The target is a MerR family transcriptional regulator from Orbaceae, possibly just one domain of it: MKIGELAKLAKCSTETIRFYEKRGLLTRPDRSENNYRHYTKQHLNRLLFICNCRILEMSHDEIQILIAIMDNPDNQGGHDNAHNLLANHLHHIDERIEELTKLRKQLIKLQQNCHSADQSCGILQEITDMPITNKIIKSHV

The starting design is an antibody Fv: VH: QVQLQQPGAELVKPGASVKLSCKASGYNFLRFIINWVKQRPGQGLEWIGNIVVVSGETHYNEKFKNKATLTVDTSSSTAYMQLSSLTSDDSAVYYCANENWTSYYWGQGTLVTVSA VL: DIVMTQAAPSVPVTPGESVSISCRSSKSLLDSFGRNNVYWFLQRPGQSPQLLIYRASNRFSGVPDRFSGSGSGTAFTLRISRVEAEDVGVYYCLQALELLSTFGAGTKLELK

The two are predicted to dock like this:
Amino acid sequence: MKIGELAKLAKCSTETIRFYEKRGLLTRPDRSENNYRHYTKQHLNRLLFICNCRILEMSHDEIQILIAIMDNPDNQGGHDNAHNLLANHLHHIDERIEELTKLRKQLIKLQQNCHSADQSCGILQEITDMPITNKIIKSHV
Amino acid sequence: QVQLQQPGAELVKPGASVKLSCKASGYNFLRFIINWVKQRPGQGLEWIGNIVVVSGETHYNEKFKNKATLTVDTSSSTAYMQLSSLTSDDSAVYYCANENWTSYYWGQGTLVTVSA
Amino acid sequence: DIVMTQAAPSVPVTPGESVSISCRSSKSLLDSFGRNNVYWFLQRPGQSPQLLIYRASNRFSGVPDRFSGSGSGTAFTLRISRVEAEDVGVYYCLQALELLSTFGAGTKLELK
Repeated sequence: MKIGELAKLAKCSTETIRFYEKRGLLTRPDRSENNYRHYTKQHLNRLLFICNCRILEMSHDEIQILIAIMDNPDNQGGHDNAHNLLANHLHHIDERIEELTKLRKQLIKLQQNCHSADQSCGILQEITDMPITNKIIKSHV
Repeated sequence: QVQLQQPGAELVKPGASVKLSCKASGYNFLRFIINWVKQRPGQGLEWIGNIVVVSGETHYNEKFKNKATLTVDTSSSTAYMQLSSLTSDDSAVYYCANENWTSYYWGQGTLVTVSA
Repeated sequence: DIVMTQAAPSVPVTPGESVSISCRSSKSLLDSFGRNNVYWFLQRPGQSPQLLIYRASNRFSGVPDRFSGSGSGTAFTLRISRVEAEDVGVYYCLQALELLSTFGAGTKLELK
């Protein structure tokens, strides 16, 4: 199949497909007689797997580690490495939930204070004055 | 683990249609390709077609393109196959199967019996 | 379009012996991942099929190590070492290279 057909089947852009090829997440296809890329069903299956990992908020580097494990299932420590990767990613997700919960509380307080203060409500002005949290932790296992 | 739940049996009359269901359970964030397979009594496996769940795109064995229609309802994680204009040749077990990069999981099959 | 041929409709075997089941495709099943797109399934009497081997040589989780797959291009083999009574059933190959998949006709493993 051509890149446009693959993109339609996986419901993603052709730019996304080419990006994954460049990153090594998706193997470059063979060329046809007309020198265009020929994608197979296994390209579709790999692309759907990558998309599932992205729904779980895994980074491209984490996905590449999983793909290497899956492509070489006889590697020593492969199962342990996958468990460690998932455990670290779960920990990262828990930290992100905590940060988003704190951010949500800050936004609720802003909304309430703007209504209660009987002042000119400048939500943009209060956001400007609000402390910014930028603690974001990503798993790099 | 992915499980595919299919009803055990359907009894239908010649000339009617039947809609077979295949309910997926497990994690909803996995993207599926759902295959449908026919097996007549004492016969081999015959691939009918598939549906790529995320896009709803379908592909059919030429033999079944005017017999089977594949759909999916993503909100209920259920794939469907409608068989039209039923004859005794359509009496068979119909399987759904989930295909992905490293696995191929089968439902238990639905026995369709076409009888007056 | 891709035809999968299992030339032997049945293979007799004595328990404890090794057996090989063959499958040929009308077209090379090797893809740009360097993998051959063949699945092997076992259907025991009265059961739905179950996956044994994916991509020609990868044993699926929980499948005993006496099952192995080999081959490349157009010729593929499922090997069962030290056959057990529970291995009786029909073995199918499936090509999954293209969007349209194709089964072989099946090979029945029978005890002598």

Antibody residues are marked HC (heavy chain) or LC (light chain) and numbered sequentially along each chain. Unmarked residues belong to the target.

The site centres on a helix running through Lys41, Gln42, Asn45, Arg46 and Leu48. The heavy chain also reaches Lys8 to Lys11 and Met70, while the light chain meets the loop at Thr27 to Pro29. All structures and binding outcomes here are computed predictions, not assay measurements.

Each variant is compared with the reference, the best design so far, which changes only where stated.

## Variant 1

With aspartate in place of HC Glu99, tyrosine in place of HC Trp101 and phenylalanine in place of LC Leu99, predicted affinity falls sharply. HC Glu99 normally forms a salt bridge with Lys41, HC Trp101 lies across Gln42, Asn45, Arg46 and Met70, and LC Leu99 meets Met1, Leu9 and Lys41. The shorter aspartate may not reach the lysine, but the variant cannot be placed reliably.

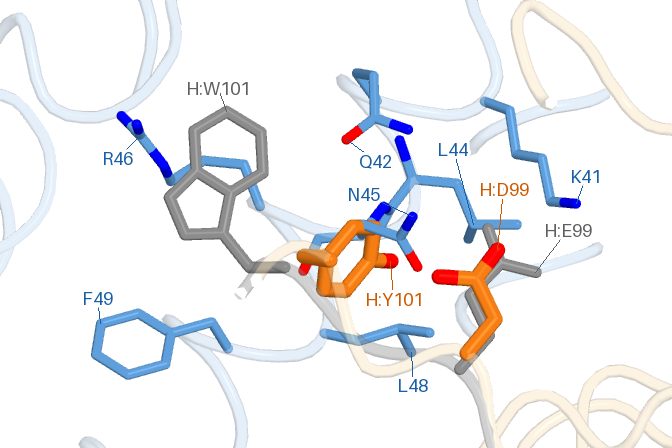
HC Tyr101 and HC Asp99 near Lys41 and Asn45, overlaid on the reference pose, with old side chains gray, new ones orange and target residues blue. Here and below, any dashes link polar atoms that lie close in one sampled model; the text goes by what most predictions agree on, which may be fewer bonds.

## Variant 2

Leucine in place of LC Phe33 and methionine in place of LC Leu97 leave predicted affinity about level. The leucine keeps Thr27 but loses the ring's contacts with Gln42, His43 and Arg46. The methionine gives up Thr40 and a backbone hydrogen bond with Lys41. HC Trp101 picks up Phe49 and Ile67, perhaps compensating.

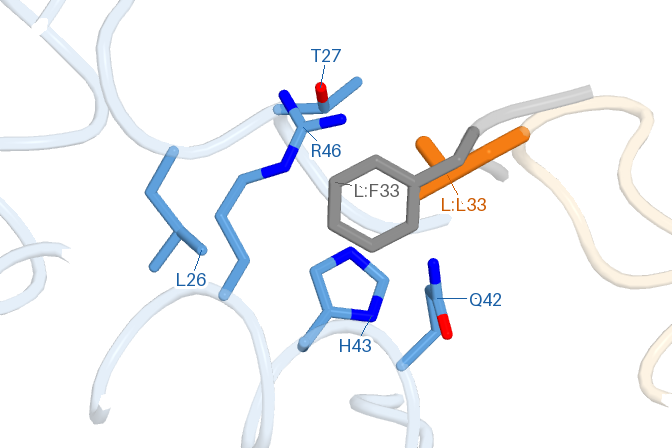
Leucine in place of LC Phe33, with Thr27, His43 and Arg46.

## Variant 3

Isoleucine in place of HC Glu57, tyrosine in place of HC Trp101 and aspartate in place of LC Asn37 make little difference to predicted binding. The tyrosine adds hydrogen bonds to Arg46 and Asp71. Against that, HC 57 loses its salt bridge with Lys8, and LC 37 its hydrogen bond to Gln42.

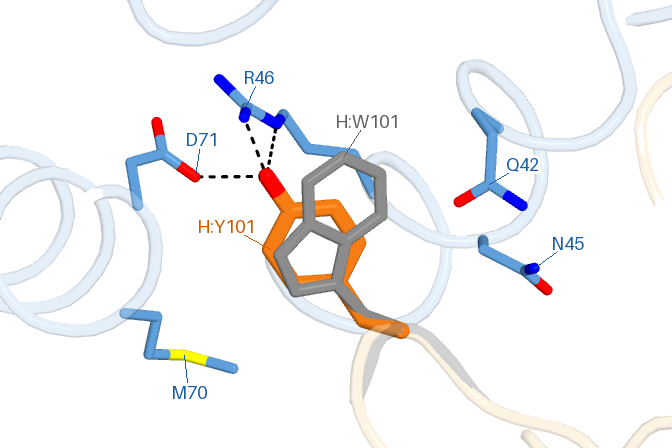
Tyrosine in place of HC Trp101, with Arg46, Met70 and Asp71.

## Variant 4

Asparagine in place of HC Ser55, with valine in place of LC Ser32, is predicted to diminish binding. HC Ser55 hydrogen-bonds to the Leu9 backbone, and LC Ser32 to His43 and the Arg28 backbone. Larger side chains may crowd these close approaches, though no dependable pose confirms it.

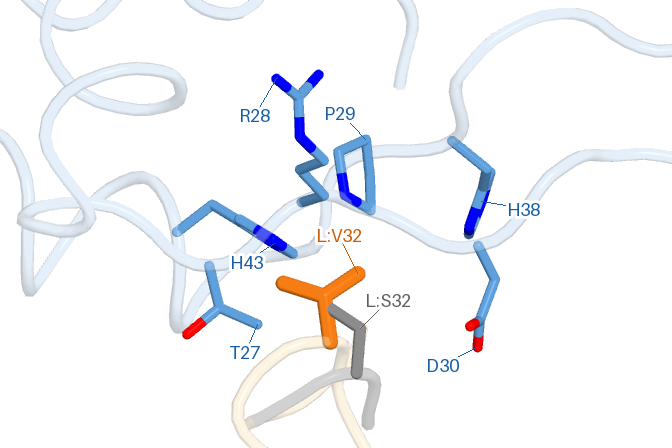
Valine in place of LC Ser32 near Arg28 and His43, overlaid on the reference pose.

## Variant 5

Tyrosine in place of HC Val54 and histidine in place of HC Trp101 bring a steep fall in predicted affinity. The valine sits against Ala10 and Lys11. Histidine offers less hydrophobic surface than tryptophan for covering Arg46 and Met70, a possible cause, but the modelled pose is uncertain.

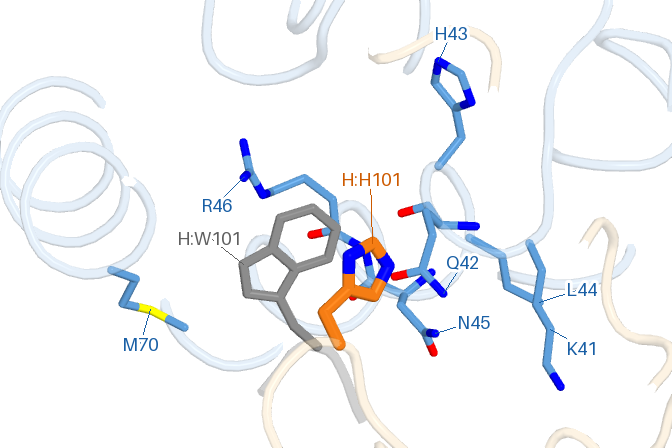
Histidine in place of HC Trp101 near Arg46 and Met70, overlaid on the reference pose.

## Variant 6

This variant has tyrosine in place of HC Ser55, serine in place of HC Glu99 and serine in place of LC Tyr39. Predicted affinity falls a long way, and no trustworthy pose emerges. Bulk beside Leu9 or loss of the charge facing Lys41 could be responsible. LC Tyr39 has no consistent target contact, so any effect there is probably indirect.

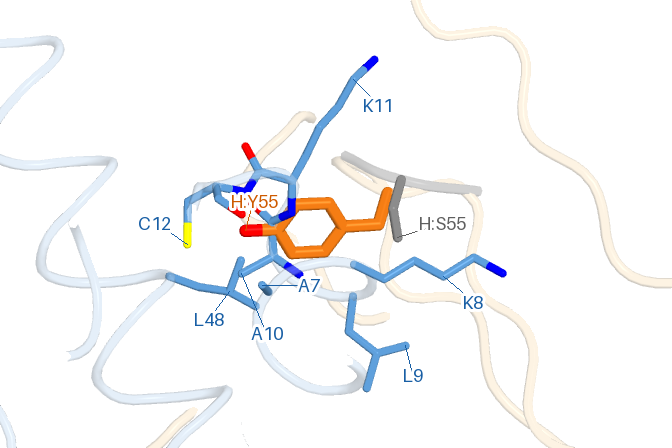
Tyrosine in place of HC Ser55 near Leu9 and Lys11, overlaid on the reference pose.

## Variant 7

Serine in place of HC Trp101 and aspartate in place of LC Leu97 are predicted to diminish binding greatly. The pair removes the ring over Arg46 and Met70 and puts a charge where leucine meets Thr40. Lost packing is a plausible cause, though the new arrangement is unresolved.

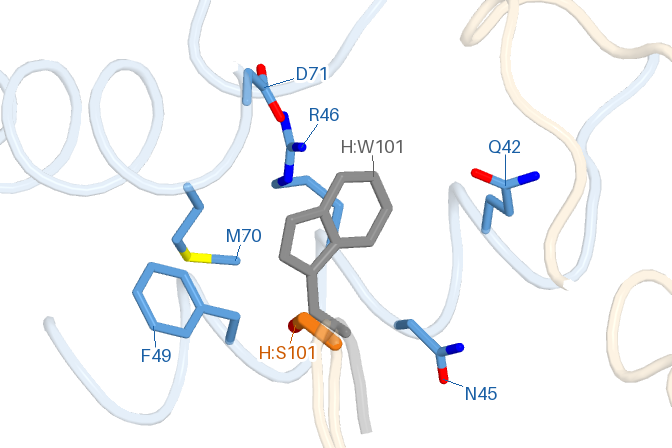
Serine in place of HC Trp101, with Asn45, Arg46 and Met70.

## Variant 8

With phenylalanine in place of HC Arg31 and valine in place of HC Thr102, predicted affinity rises. The ring keeps Leu48, Cys51 and Asn52 and extends to Ile55. Valine settles against Met70, which threonine only grazes. Both put nonpolar side chains on largely nonpolar surface, and either could explain the gain. This becomes the reference.

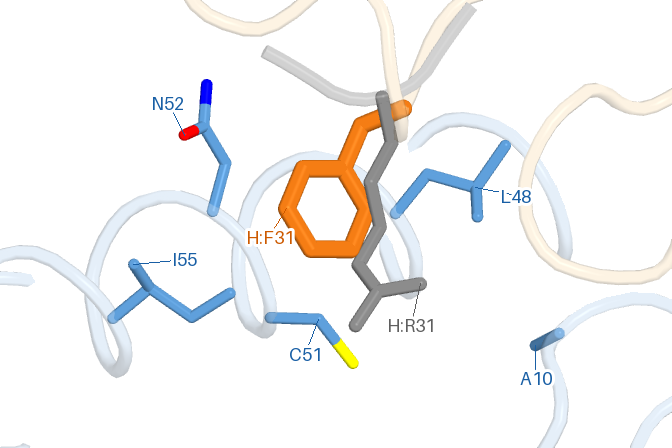
Phenylalanine in place of HC Arg31, with Leu48, Cys51, Asn52 and Ile55.

## Variant 9

Glutamate in place of HC Asn50 and glutamine in place of HC Val54 leave predicted affinity essentially unchanged. Glutamine keeps the contacts with Ala10 and Lys11. The glutamate forms a salt bridge with Lys41, but LC Ser101 loses its hydrogen bond to that lysine, so one partner may simply replace another.

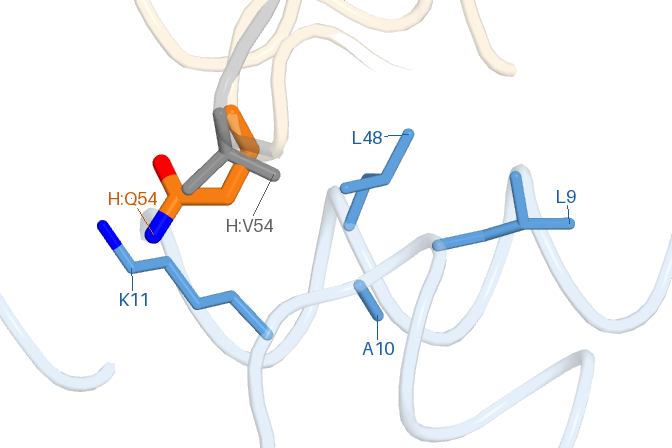
Glutamine in place of HC Val54, with Ala10 and Lys11.

## Variant 10

With glutamate in place of HC Ile33, glycine in place of LC Ser32 and serine in place of LC Tyr54, predicted affinity holds steady. HC 33 keeps Leu48 but loses Leu44, and LC 54 gives up a faint contact with Pro73. Glycine forfeits the hydrogen bonds to Arg28 and His43, suggesting they are dispensable.

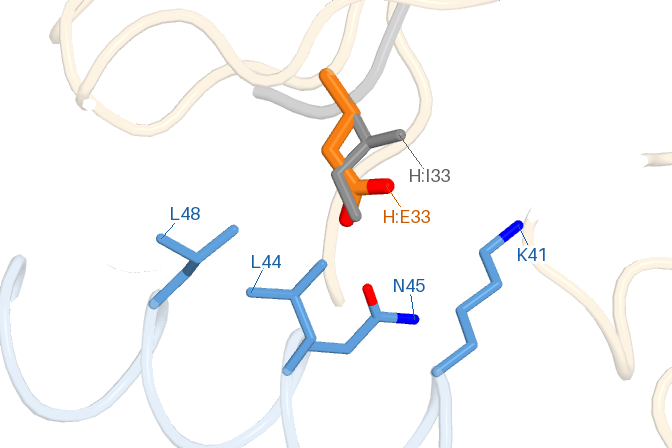
Glutamate in place of HC Ile33, with Leu44 and Leu48.

## Variant 11

Arginine in place of HC Glu99 and threonine in place of LC Ser32 send predicted affinity far down. Arginine would face Lys41 with a like charge, and threonine, branched like valine, may crowd the Arg28 loop. Both explanations are tentative, since the pose is unreliable.

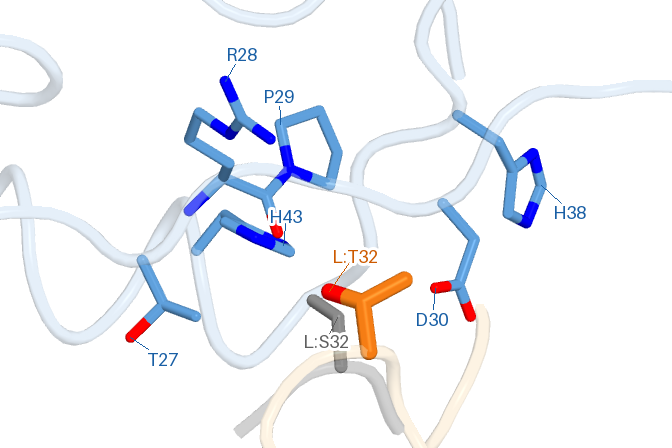
Threonine in place of LC Ser32 near Arg28 and Pro29, overlaid on the reference pose.

## Variant 12

Arginine in place of HC Val54, isoleucine in place of HC Glu57 and tyrosine in place of HC Trp101 are predicted to boost binding. The arginine hydrogen-bonds to the backbone of Ala10 and Lys11 and reaches Leu48. Isoleucine stays against Lys8 and Leu9 without the salt bridge, and tyrosine hydrogen-bonds to Arg46 and Asp71. The last two mutations brought no net gain in variant 3, which hints at the arginine, but the background differs. All three carry into the new reference.

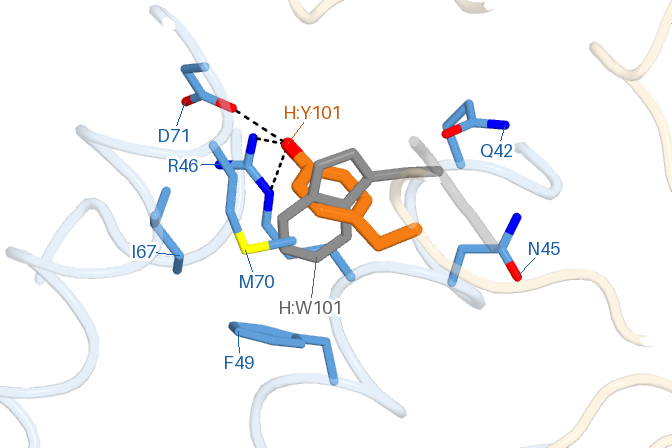
Tyrosine in place of HC Trp101, with Asn45, Arg46 and Asp71.

## Variant 13

Isoleucine in place of HC Arg54, tyrosine in place of LC Phe33 and lysine in place of LC Arg35 barely move predicted affinity. HC 54 loses its backbone hydrogen bonds, while the tyrosine gains one to the Thr27 backbone. Lysine trades a salt bridge with Asp71 for a bond to its backbone, and repulsion from Arg46 appears to ease. These changes may cancel.

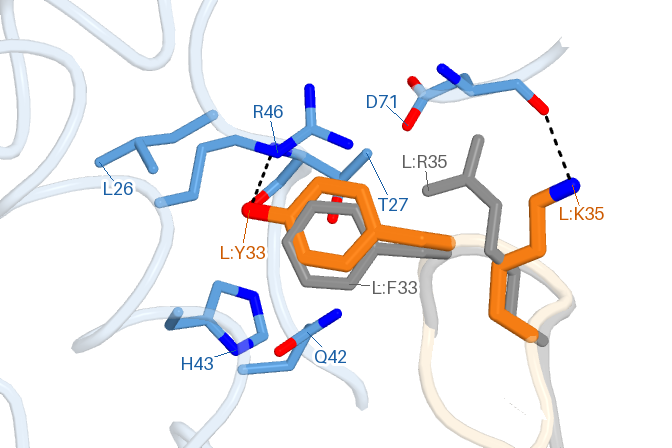
Tyrosine in place of LC Phe33 and lysine in place of LC Arg35, with Thr27, Arg46 and Asp71.

## Variant 14

Methionine in place of HC Phe31 and glycine in place of LC Ala96 give much the same predicted affinity. Methionine covers Leu48, Cys51 and Asn52 but misses Ile55, so a ring seems optional here. LC 96 only brushes Lys41 either way.

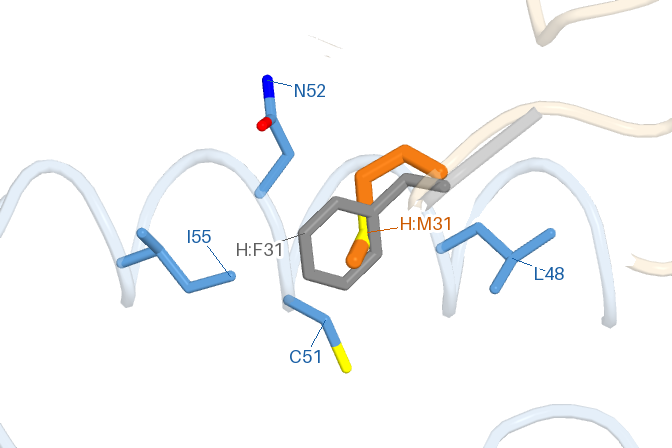
Methionine in place of HC Phe31, with Leu48, Asn52 and Ile55.

## Variant 15

With glutamate in place of HC Ile57, tryptophan in place of HC Tyr101 and threonine in place of LC Glu98, predicted affinity stays about where it is. The Lys8 salt bridge returns, and tryptophan exchanges the tyrosine's hydrogen bonds for contact with Phe49. LC 97 and LC 98 lose their backbone bonds to Lys41, perhaps offsetting any gain.

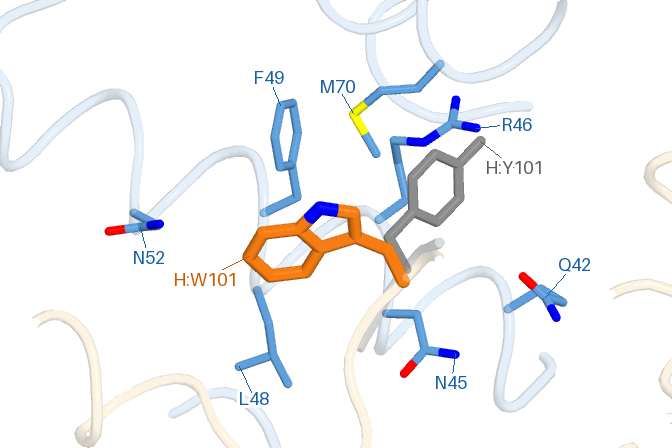
Tryptophan in place of HC Tyr101, with Asn45, Phe49 and Met70.

## Variant 16

Given tryptophan in place of HC Tyr101 and serine in place of LC Asn37, predicted affinity rises. Serine hydrogen-bonds to Gln42, which the asparagine in this reference hardly reaches. The tryptophan drops the bonds to Arg46 and Asp71 but joins LC Asp31 in closing around Gln42. That tighter fit may explain the gain, though neither mutation is tested alone. This becomes the reference.

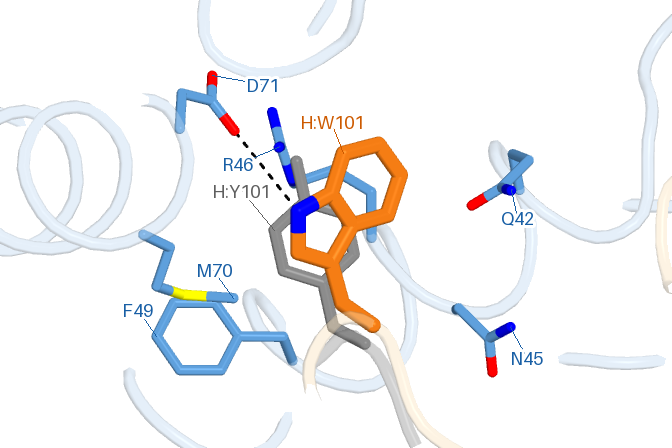
Tryptophan in place of HC Tyr101, with Gln42, Arg46 and Met70.

## Variant 17

Arginine in place of HC Ser55, tyrosine in place of LC Phe33 and leucine in place of LC Ser37 are predicted to diminish binding severely. The backbone hydrogen bond from HC 55 shifts from Leu9 to Lys8, leucine cannot hydrogen-bond to Gln42, and HC Glu99 loses its bond to Asn45. The tyrosine again bonds to Thr27 and was tolerated in variant 13, making the serine replacements likelier causes.

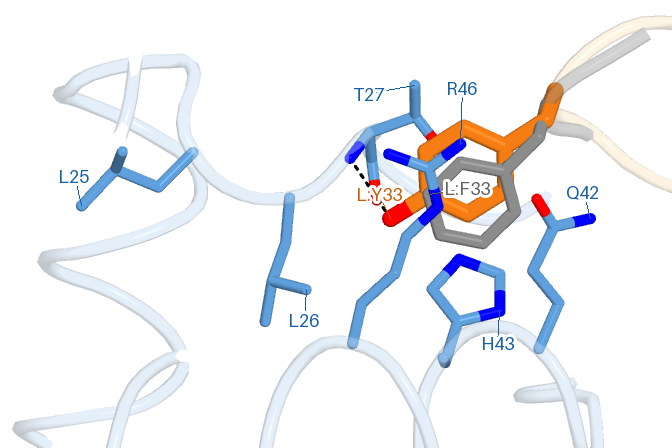
Tyrosine in place of LC Phe33, with Thr27, His43 and Arg46.

## What the target favors

Variant 16 is the best design overall: VH: QVQLQQPGAELVKPGASVKLSCKASGYNFLFFIINWVKQRPGQGLEWIGNIVVRSGITHYNEKFKNKATLTVDTSSSTAYMQLSSLTSDDSAVYYCANENWVSYYWGQGTLVTVSA VL: DIVMTQAAPSVPVTPGESVSISCRSSKSLLDSFGRNSVYWFLQRPGQSPQLLIYRASNRFSGVPDRFSGSGSGTAFTLRISRVEAEDVGVYYCLQALELLSTFGAGTKLELK

It differs from the start at HC Phe31, HC Arg54, HC Ile57, HC Val102 and LC Ser37. Its predicted affinity is far higher, with moderate confidence in the modelled interface.

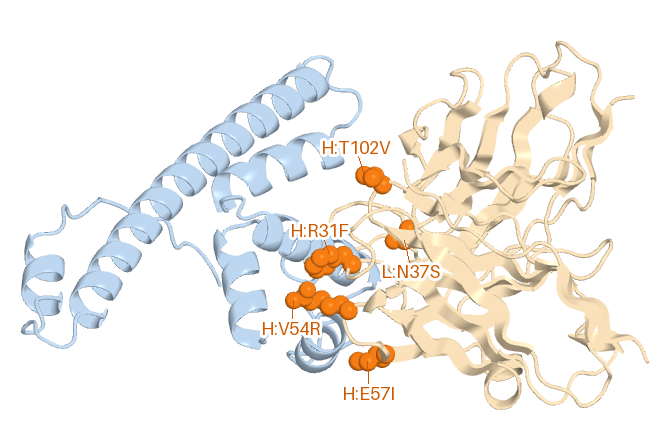
The final complex, with the target pale blue, the antibody pale orange and side chains that differ from the start as orange spheres.

Because mutations always come in groups, individual preferences are inferences. The predictions favor glutamate at HC 99 facing Lys41, and tryptophan or tyrosine at HC 101 over Arg46 and Met70. They favor nonpolar side chains at HC 31 against Leu48 and at HC 102 against Met70, and serine at LC 37 to bond with Gln42. Arginine suits the backbone beside HC 54, although that position and HC 57 accept varied chemistry.

The predictions argue against replacing HC Glu99, putting histidine or serine at HC 101, or enlarging HC Ser55 or LC Ser32. Every variant with one of those mutations has lower predicted affinity.